How can a helix cover a greasy patch without stranding the polar groups around it? That is the problem posed by this site on a PIN domain-containing protein from Candidatus Amesbacteria, where valines, leucines and alanines lie among glutamates, lysines and exposed backbone.

The target: MNLVVDASVVLAVLLGEKENSKVVLTLAKAESLLSPMIIFYEVLNGLKYGVTRKRLIKEEAGEAWEKFRELGIEMIEQEGEAEAIFELACDRNISVYDAAYIVLAKKFKCQLLSLDKRLAELV

The starting design, a helical minibinder of 76 residues: RRRRRRRRRRRRRRRRRRRYRRQVKFQQIIIEFMERVLRHMKERGGDEEEIREIEEAIRRAKRKLRRELRLARRAQ

Predicted structure:
């Protein structure tokens, strides 16, 4: 099955943080991963935060980044969905970044997998 | 006509090889993640049923990885 994943799930995979058996079992069934393009920056920011908080050194962040690339997440461009993303963000009073994940999951009729309870509850 | 068929076959073969290699890397990363989660759950005395479910998922993933490795070798 295809899954839409957010940065919380990806960072858990890369860094081994935040245990969740449901996330693990769902990932085990996945054949491909999809995300909005913004996941690129969100993962980089998560790695940078890990280094800043001294949870990892820069070398470890580089290894995690290579592993991120190897996950083969298909990063989807959403140029044609700007209006849907904006409308959902306004209607639900959430960021356009969160709305991008929800709109993508709806478009591809995929489950959105997230360790962020707020985001997981919106789908 | 023969040239076009050979080019299409070469493109399909290359696409299959890349697909199998990506699947191998993906499966390796997911198995590694599952094994880390399993270790942490066992160390903390996690739920036995959840531990069994993850152990079974790891076994299934390793079987799939062995299959993908065989397919990747054939595509060489």
């Amino acid at each position: 099955m295809n899954l839409v994943v957010d940065a919380s799930v990806v960072l858990a995979v890369l860094l081994g943080e935040k245990e969740n058996s449901k996330v693990v079992l769902t990932l085990a069934k996945a054949e491909s991963l999809l995300s909005p393009m913004i996941i690129f920056y969100e993962v980089l920011n998560g790695l940078k935060y890990g280094v800043t908080r001294k949870r990892l050194i820069k070398e470890e962040a580089g290894e995690a980044w290579e592993k991120f690339r190897e996950l083969g997440i298909e990063m989807i461009e959403q140029e044609g969905e700007a209006e849907a993303i904006f409308e959902l963000a306004c209607d639900r009073n959430i960021s356009v970044y969160d709305a991008a994940y929800i709109v993508l999951a709806k478009k591809f009729k995929c489950q959105l997998l997230s360790l962020d309870k707020r985001l997981a509850e919106l789908v | 006509r023969r040239r076009r068929r050979r080019r299409r076959r070469r493109r399909r073969r290359r696409r299959r090889r890349r697909r199998y290699r990506r699947q191998v890397k993906f499966q390796q990363i997911i198995i590694e993640f599952m094994e880390r989660v399993l270790r942490h759950m066992k160390e903390r005395g996690g739920d036995e049923e959840e531990i069994r479910e993850i152990e079974e998922a790891i076994r299934r993933a390793k079987r799939k990885l062995r299959r993908e490795l065989r397919l990747a070798r054939r595509a060489q």

All structures and binding effects here come from computation, not experiment. Each candidate is made from, and compared with, the best design so far, the incumbent.

What does I54E do in the binder's second helix?

Prediction: The modelled interaction gets much weaker. Ile54 rests against the target's Ser21 and Leu25, whereas the glutamate version cannot be placed on the target with confidence. A charge probably pays heavily for shedding its water beside a leucine.

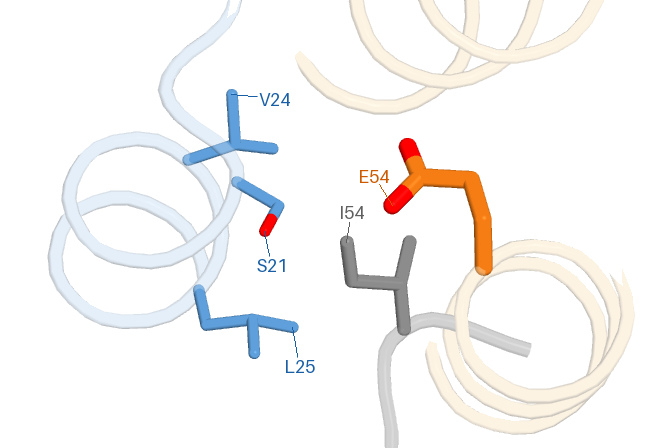
I54E, with the old side chain gray, the new one orange, and target residues Ser21, Val24 and Leu25 blue. These views use one predicted model apiece and draw its polar contacts as dashes; the text counts only contacts that most of the models share.

What about K25N in the first helix, with A57M in the second?

Prediction: This candidate underperforms badly in silico. Asn25 still meets the target's Glu70, and Met57 presses on target Leu25 and Ala28, which alanine only grazes. The binder's Gln23 loses its hydrogen bond to the backbone of target Glu31. Crowding at position 57 is plausible, but either mutation could be responsible.

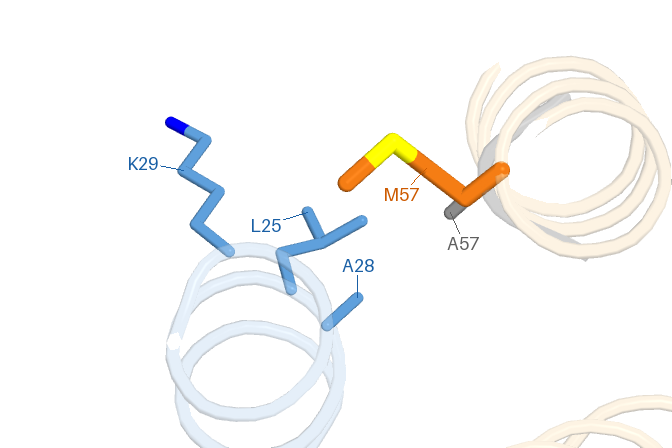
A57M beside target Leu25, Ala28 and Lys29.

How does the first helix take F26L, F33I, R36Y and H40K together?

Prediction: Predicted affinity is far lower. The binder's Phe26 touches target Ala30, Leu33 and Leu71, of which leucine keeps only Leu33. Phe33 spans target Ala12, Val13, Val24 and Leu27, of which isoleucine keeps only Val13. Tyr36 lies against target Gly16, but the hydrogen bonds from Arg36 to the target's Val13 backbone and from His40 to its Glu19 are gone. These losses may well add up.

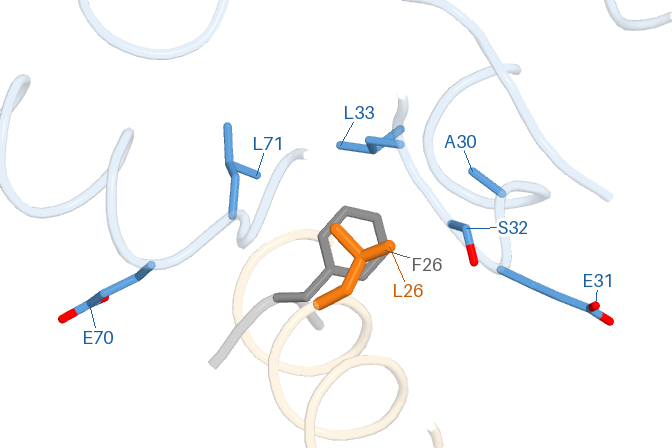
F26L among target residues including Ala30, Leu33 and Leu71.

Suppose a polar and a nonpolar position trade character, with Q23L and I29Q?

Prediction: The result is a much poorer predicted binder. Leucine cannot make Gln23's hydrogen bond to the backbone of target Glu31. Gln29 stays against target Lys67 and Leu71 and bonds to the Lys67 backbone, but it lets go of Glu70, and the binder's Glu32 loses its salt bridge to Lys67. The new bond apparently does not repay the losses.

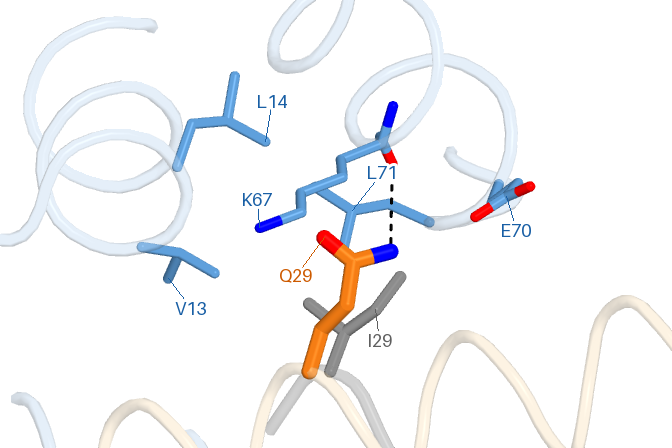
I29Q near target Lys67, Glu70 and Leu71.

What happens with F33L alone?

Prediction: Predicted affinity is about the same, so the starting design remains the incumbent. Leucine keeps target Val13 and Val24, gives up Ala12 and Leu27, and reaches Glu19. The binder's Arg36 and Glu50 lose hydrogen bonds, while its Ile30 gains contact with target Ala28. A smaller hydrophobic side chain seems sufficient here.

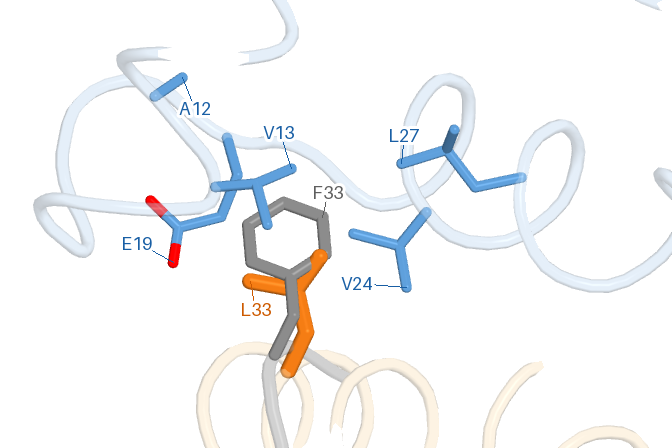
F33L with target Ala12, Val13, Glu19, Val24 and Leu27.

And V37H, one turn further along the first helix?

Prediction: The candidate outperforms the incumbent in silico, and V37H is carried forward. Valine touches only target Val24. Histidine keeps that contact, extends to Glu19, Asn20 and Ser21, and hydrogen-bonds to both the backbone and the side chain of Ser21. A ring with polar nitrogens plausibly suits this border between greasy and polar surface, even though the binder's Gln23 loses its bond to target Glu31.

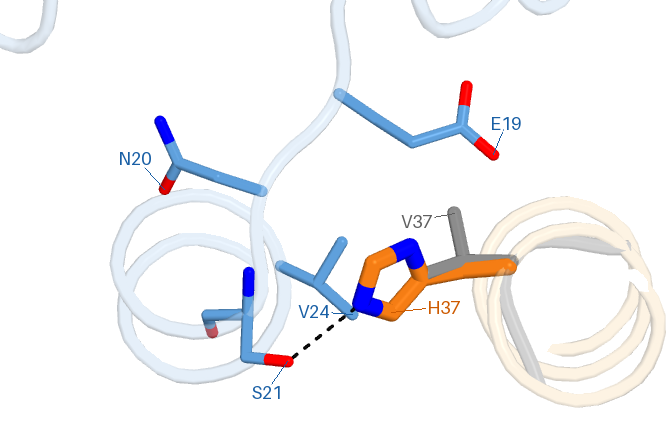
V37H beside target Glu19, Asn20, Ser21 and Val24.

With His37 in place, how does F33L fare?

Prediction: The modelled interaction is essentially unchanged, and Phe33 stays. Leucine again holds target Val13, Glu19 and Val24 without reaching Ala12 or Leu27, and the binder's His40 loses its hydrogen bond to Glu19. The ring's extra reach appears to add little.

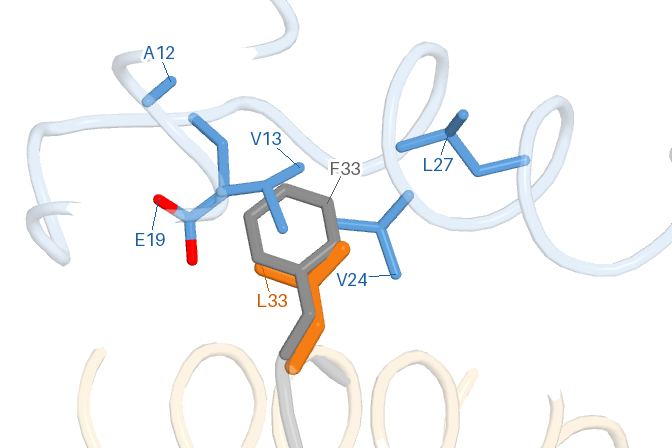
F33L amid target Ala12, Val13, Glu19, Val24 and Leu27.

What comes of I30V in the first helix and E68T in the second?

Prediction: This is a better predicted binder, and it becomes the incumbent. Val30 sits against target Leu27 and Ala28 just as isoleucine does, and position 68 has no lasting contact with the target before or after. The contacts do not explain the gain, and neither mutation can claim it alone.

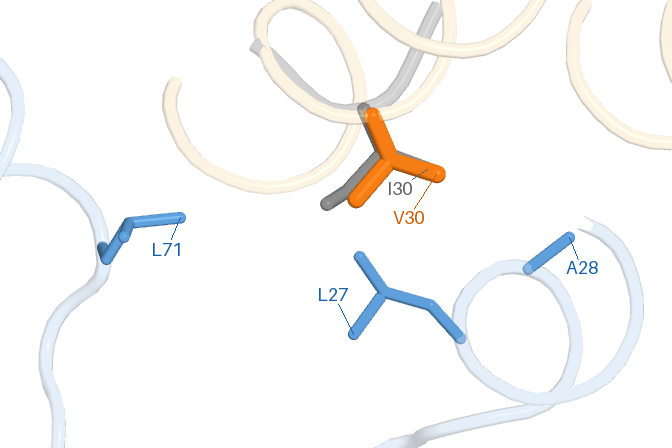
I30V with target Leu27, Ala28 and Leu71.

What if the first helix receives K25Y, I29S, F33W and M41Y?

Prediction: In silico, the candidate underperforms by a wide margin. Trp33 covers more of the target than phenylalanine and bonds to the backbone of its Ala12 and Glu17. However, Ser29 gives up isoleucine's close fit against target Lys67, Glu70 and Leu71. Tyr25 meets those residues but cannot keep lysine's salt bridge to Glu70, and Tyr41 finds no steady partner. The binder's Phe26 and Glu32 also lose their holds on target Leu71 and Lys67. Disruption along this target helix may outweigh the new contacts.

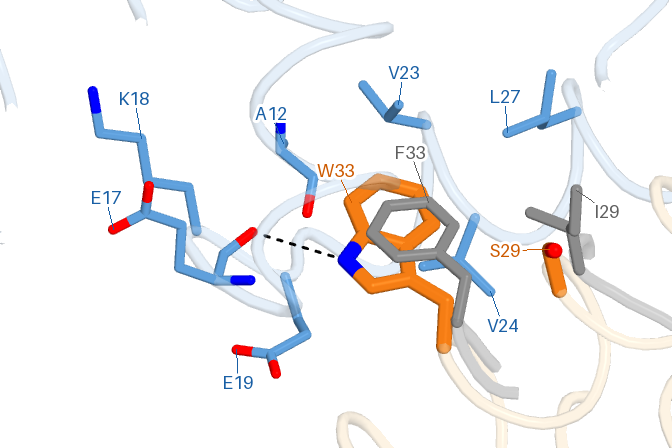
F33W and I29S, with target residues including Ala12, Glu17, Val24 and Leu27.

How do F33I and the charge reversal E50K work out?

Prediction: Predicted affinity hardly moves, and neither is kept. Ile33 retains target Val13 and Val24 from phenylalanine's wider footprint. Lys50, in the second helix, still touches target Ser21 but lacks glutamate's hydrogen bond, suggesting that this bond is dispensable.

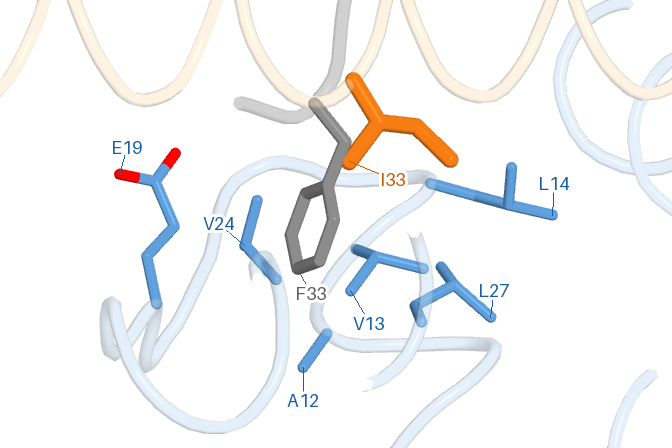
F33I near target Ala12, Val13, Val24 and Leu27.

What does A57I do by itself?

Prediction: The modelled interaction gets far weaker. Alanine only brushes target Leu25, while isoleucine sits firmly against it, and the binder's Val30 loses contact with target Ala28. Extra bulk probably props the binder away from the surface, which would also fit the earlier candidate containing A57M.

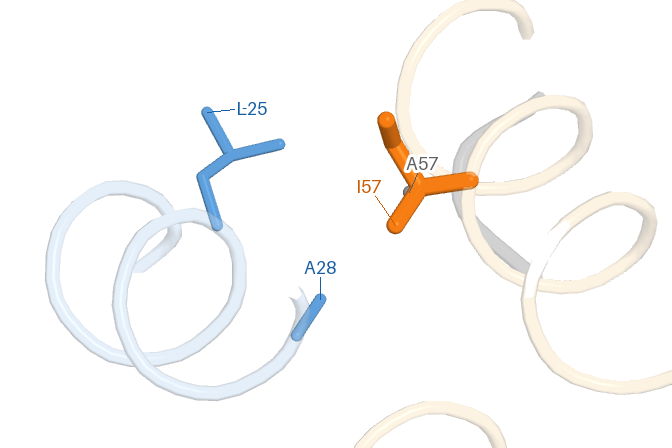
A57I beside target Leu25 and Ala28.

Where do I29W, M34V, H37Y and A57W lead?

Prediction: They make a far poorer predicted binder. No reliable bound arrangement emerges, so the new contacts cannot be read. The mutations remove the histidine that bonds to target Ser21 and put large rings where Ile29 meets target Leu71 and Ala57 approaches target Leu25. Crowding is a reasonable guess, though the blame cannot be apportioned.

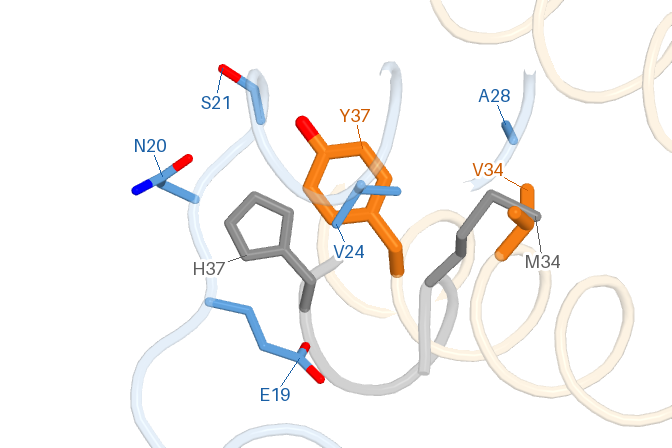
H37Y and M34V with target Glu19, Asn20, Ser21, Val24 and Ala28.

What about I29M and M34G in the first helix, with R60K and A61T in the second?

Prediction: Predicted affinity is higher, and all four pass into the new incumbent. Met29 keeps target Leu71 and exchanges Lys67 and Glu70 for Val13. Gly34 gives up most of methionine's contact with target Val24 and Ala28, Thr61 just reaches Ala28, and Lys60 stays clear of the target. Elsewhere, the binder's Arg22 gains a salt bridge to target Glu74, while its Glu32 loses the one to Lys67. Less bulk at 34 and a flexible chain at 29 may let the helix settle differently, but no single mutation is isolated.

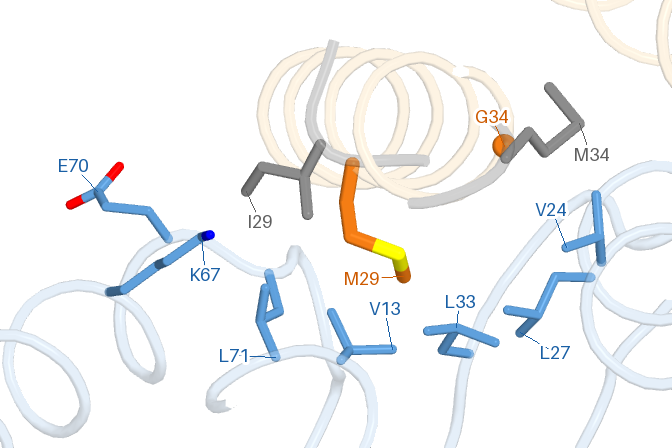
I29M and M34G among target residues including Val13, Val24 and Leu71.

How does F33L behave in this setting?

Prediction: It runs level with the incumbent in silico and is not adopted. Leucine loses target Val23 and Leu27 but keeps Val13, Glu19 and Val24. Every tolerated replacement here touches both Val13 and Val24, so bridging them may be the position's main job.

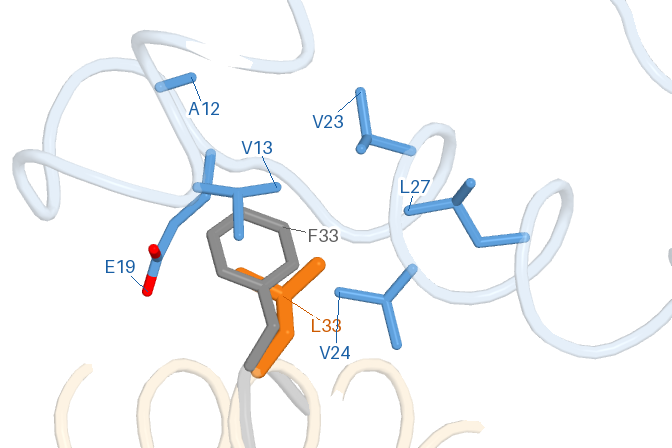
F33L with target Val13, Glu19, Val23, Val24 and Leu27.

What follows from H40Y in the first helix and E53Q in the second?

Prediction: The candidate is neither a better nor a poorer predicted binder, so the incumbent stands. Tyr40 loses histidine's hydrogen bond to target Glu19, while Gln53 fits more closely than glutamate against target Leu25. The effects may cancel, or both may be small.

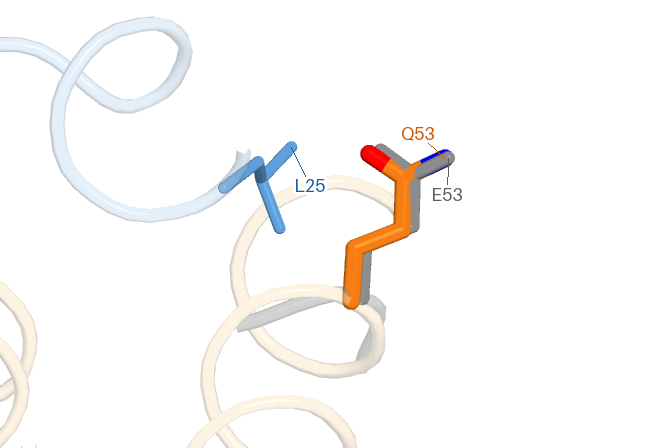
E53Q beside target Leu25.

What if arginines become lysines, with R22K and R36K?

Prediction: The modelled interaction holds about steady, and the arginines stay. Lys22 loses the salt bridge to target Glu74 and lies against Glu70 and Gly72. Lys36 preserves the salt bridge to target Glu19 and bonds to the backbone of Gly16. Either positive side chain seems to serve along these acidic edges.

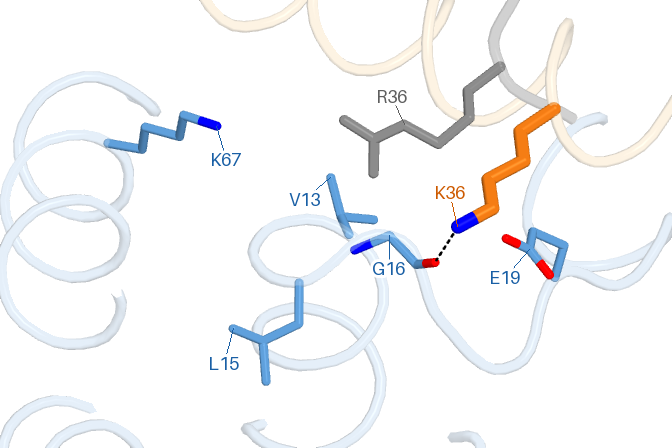
R36K near target Gly16, Glu19 and Lys67.

And how do R36I and H40F fare?

Prediction: Predicted affinity is lower, and the incumbent is retained. Ile36 loses the salt bridge to target Glu19 and only skims Gly16. Phe40 leans on target Lys18 in place of histidine's hydrogen bond to Glu19, and the binder's Lys64 loses its salt bridge to target Glu31. Removing both polar partners of Glu19 probably costs more than removing His40 alone.

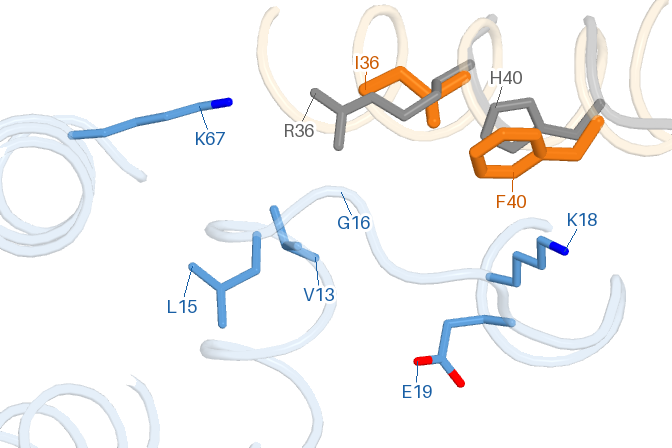
R36I and H40F with target residues including Gly16, Lys18 and Glu19.

The best design overall carries I29M, I30V, M34G, V37H, R60K, A61T and E68T. It is a far better predicted binder than the start, and its interface is modelled with confidence.

Its sequence: RRRRRRRRRRRRRRRRRRRYRRQVKFQQMVIEFGERHLRHMKERGGDEEEIREIEEAIRKTKRKLRRTLRLARRAQ

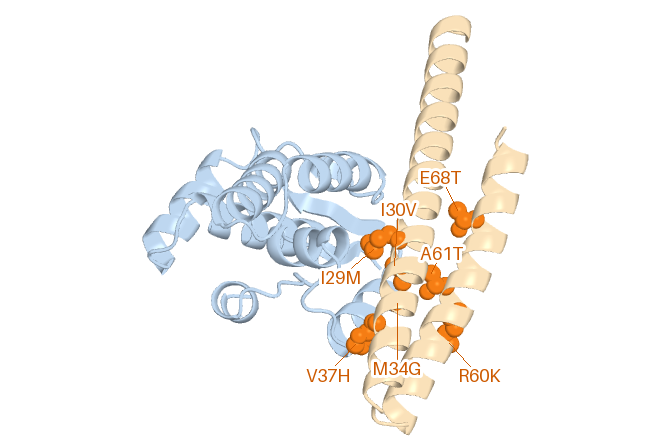
The final complex, with the target pale blue, the binder pale orange, and side chains that differ from the start as orange spheres.

So what does this target want? The predictions favor a hydrophobic stripe on the binder's first helix, at positions 26, 29, 30 and 33, covering target Val13, Val24, Leu27, Ala28, Leu33 and Leu71. Position 33 accepts leucine about as readily as phenylalanine. On the second helix, they favor isoleucine at 54 against target Leu25, with a small residue at 57.

Around that core, they favor polar partners. The clearest case is histidine at binder position 37, hydrogen-bonded to target Ser21. In the final model, positive side chains at 22, 25, 36 and 64 pair with target Glu74, Glu70, Glu19 and Glu31, respectively. The predictions argue against a negative charge at 54 and against bulk at 57. Less certainly, because those mutations come in groups, they also argue against a polar residue at 29 and against making both 36 and 40 nonpolar.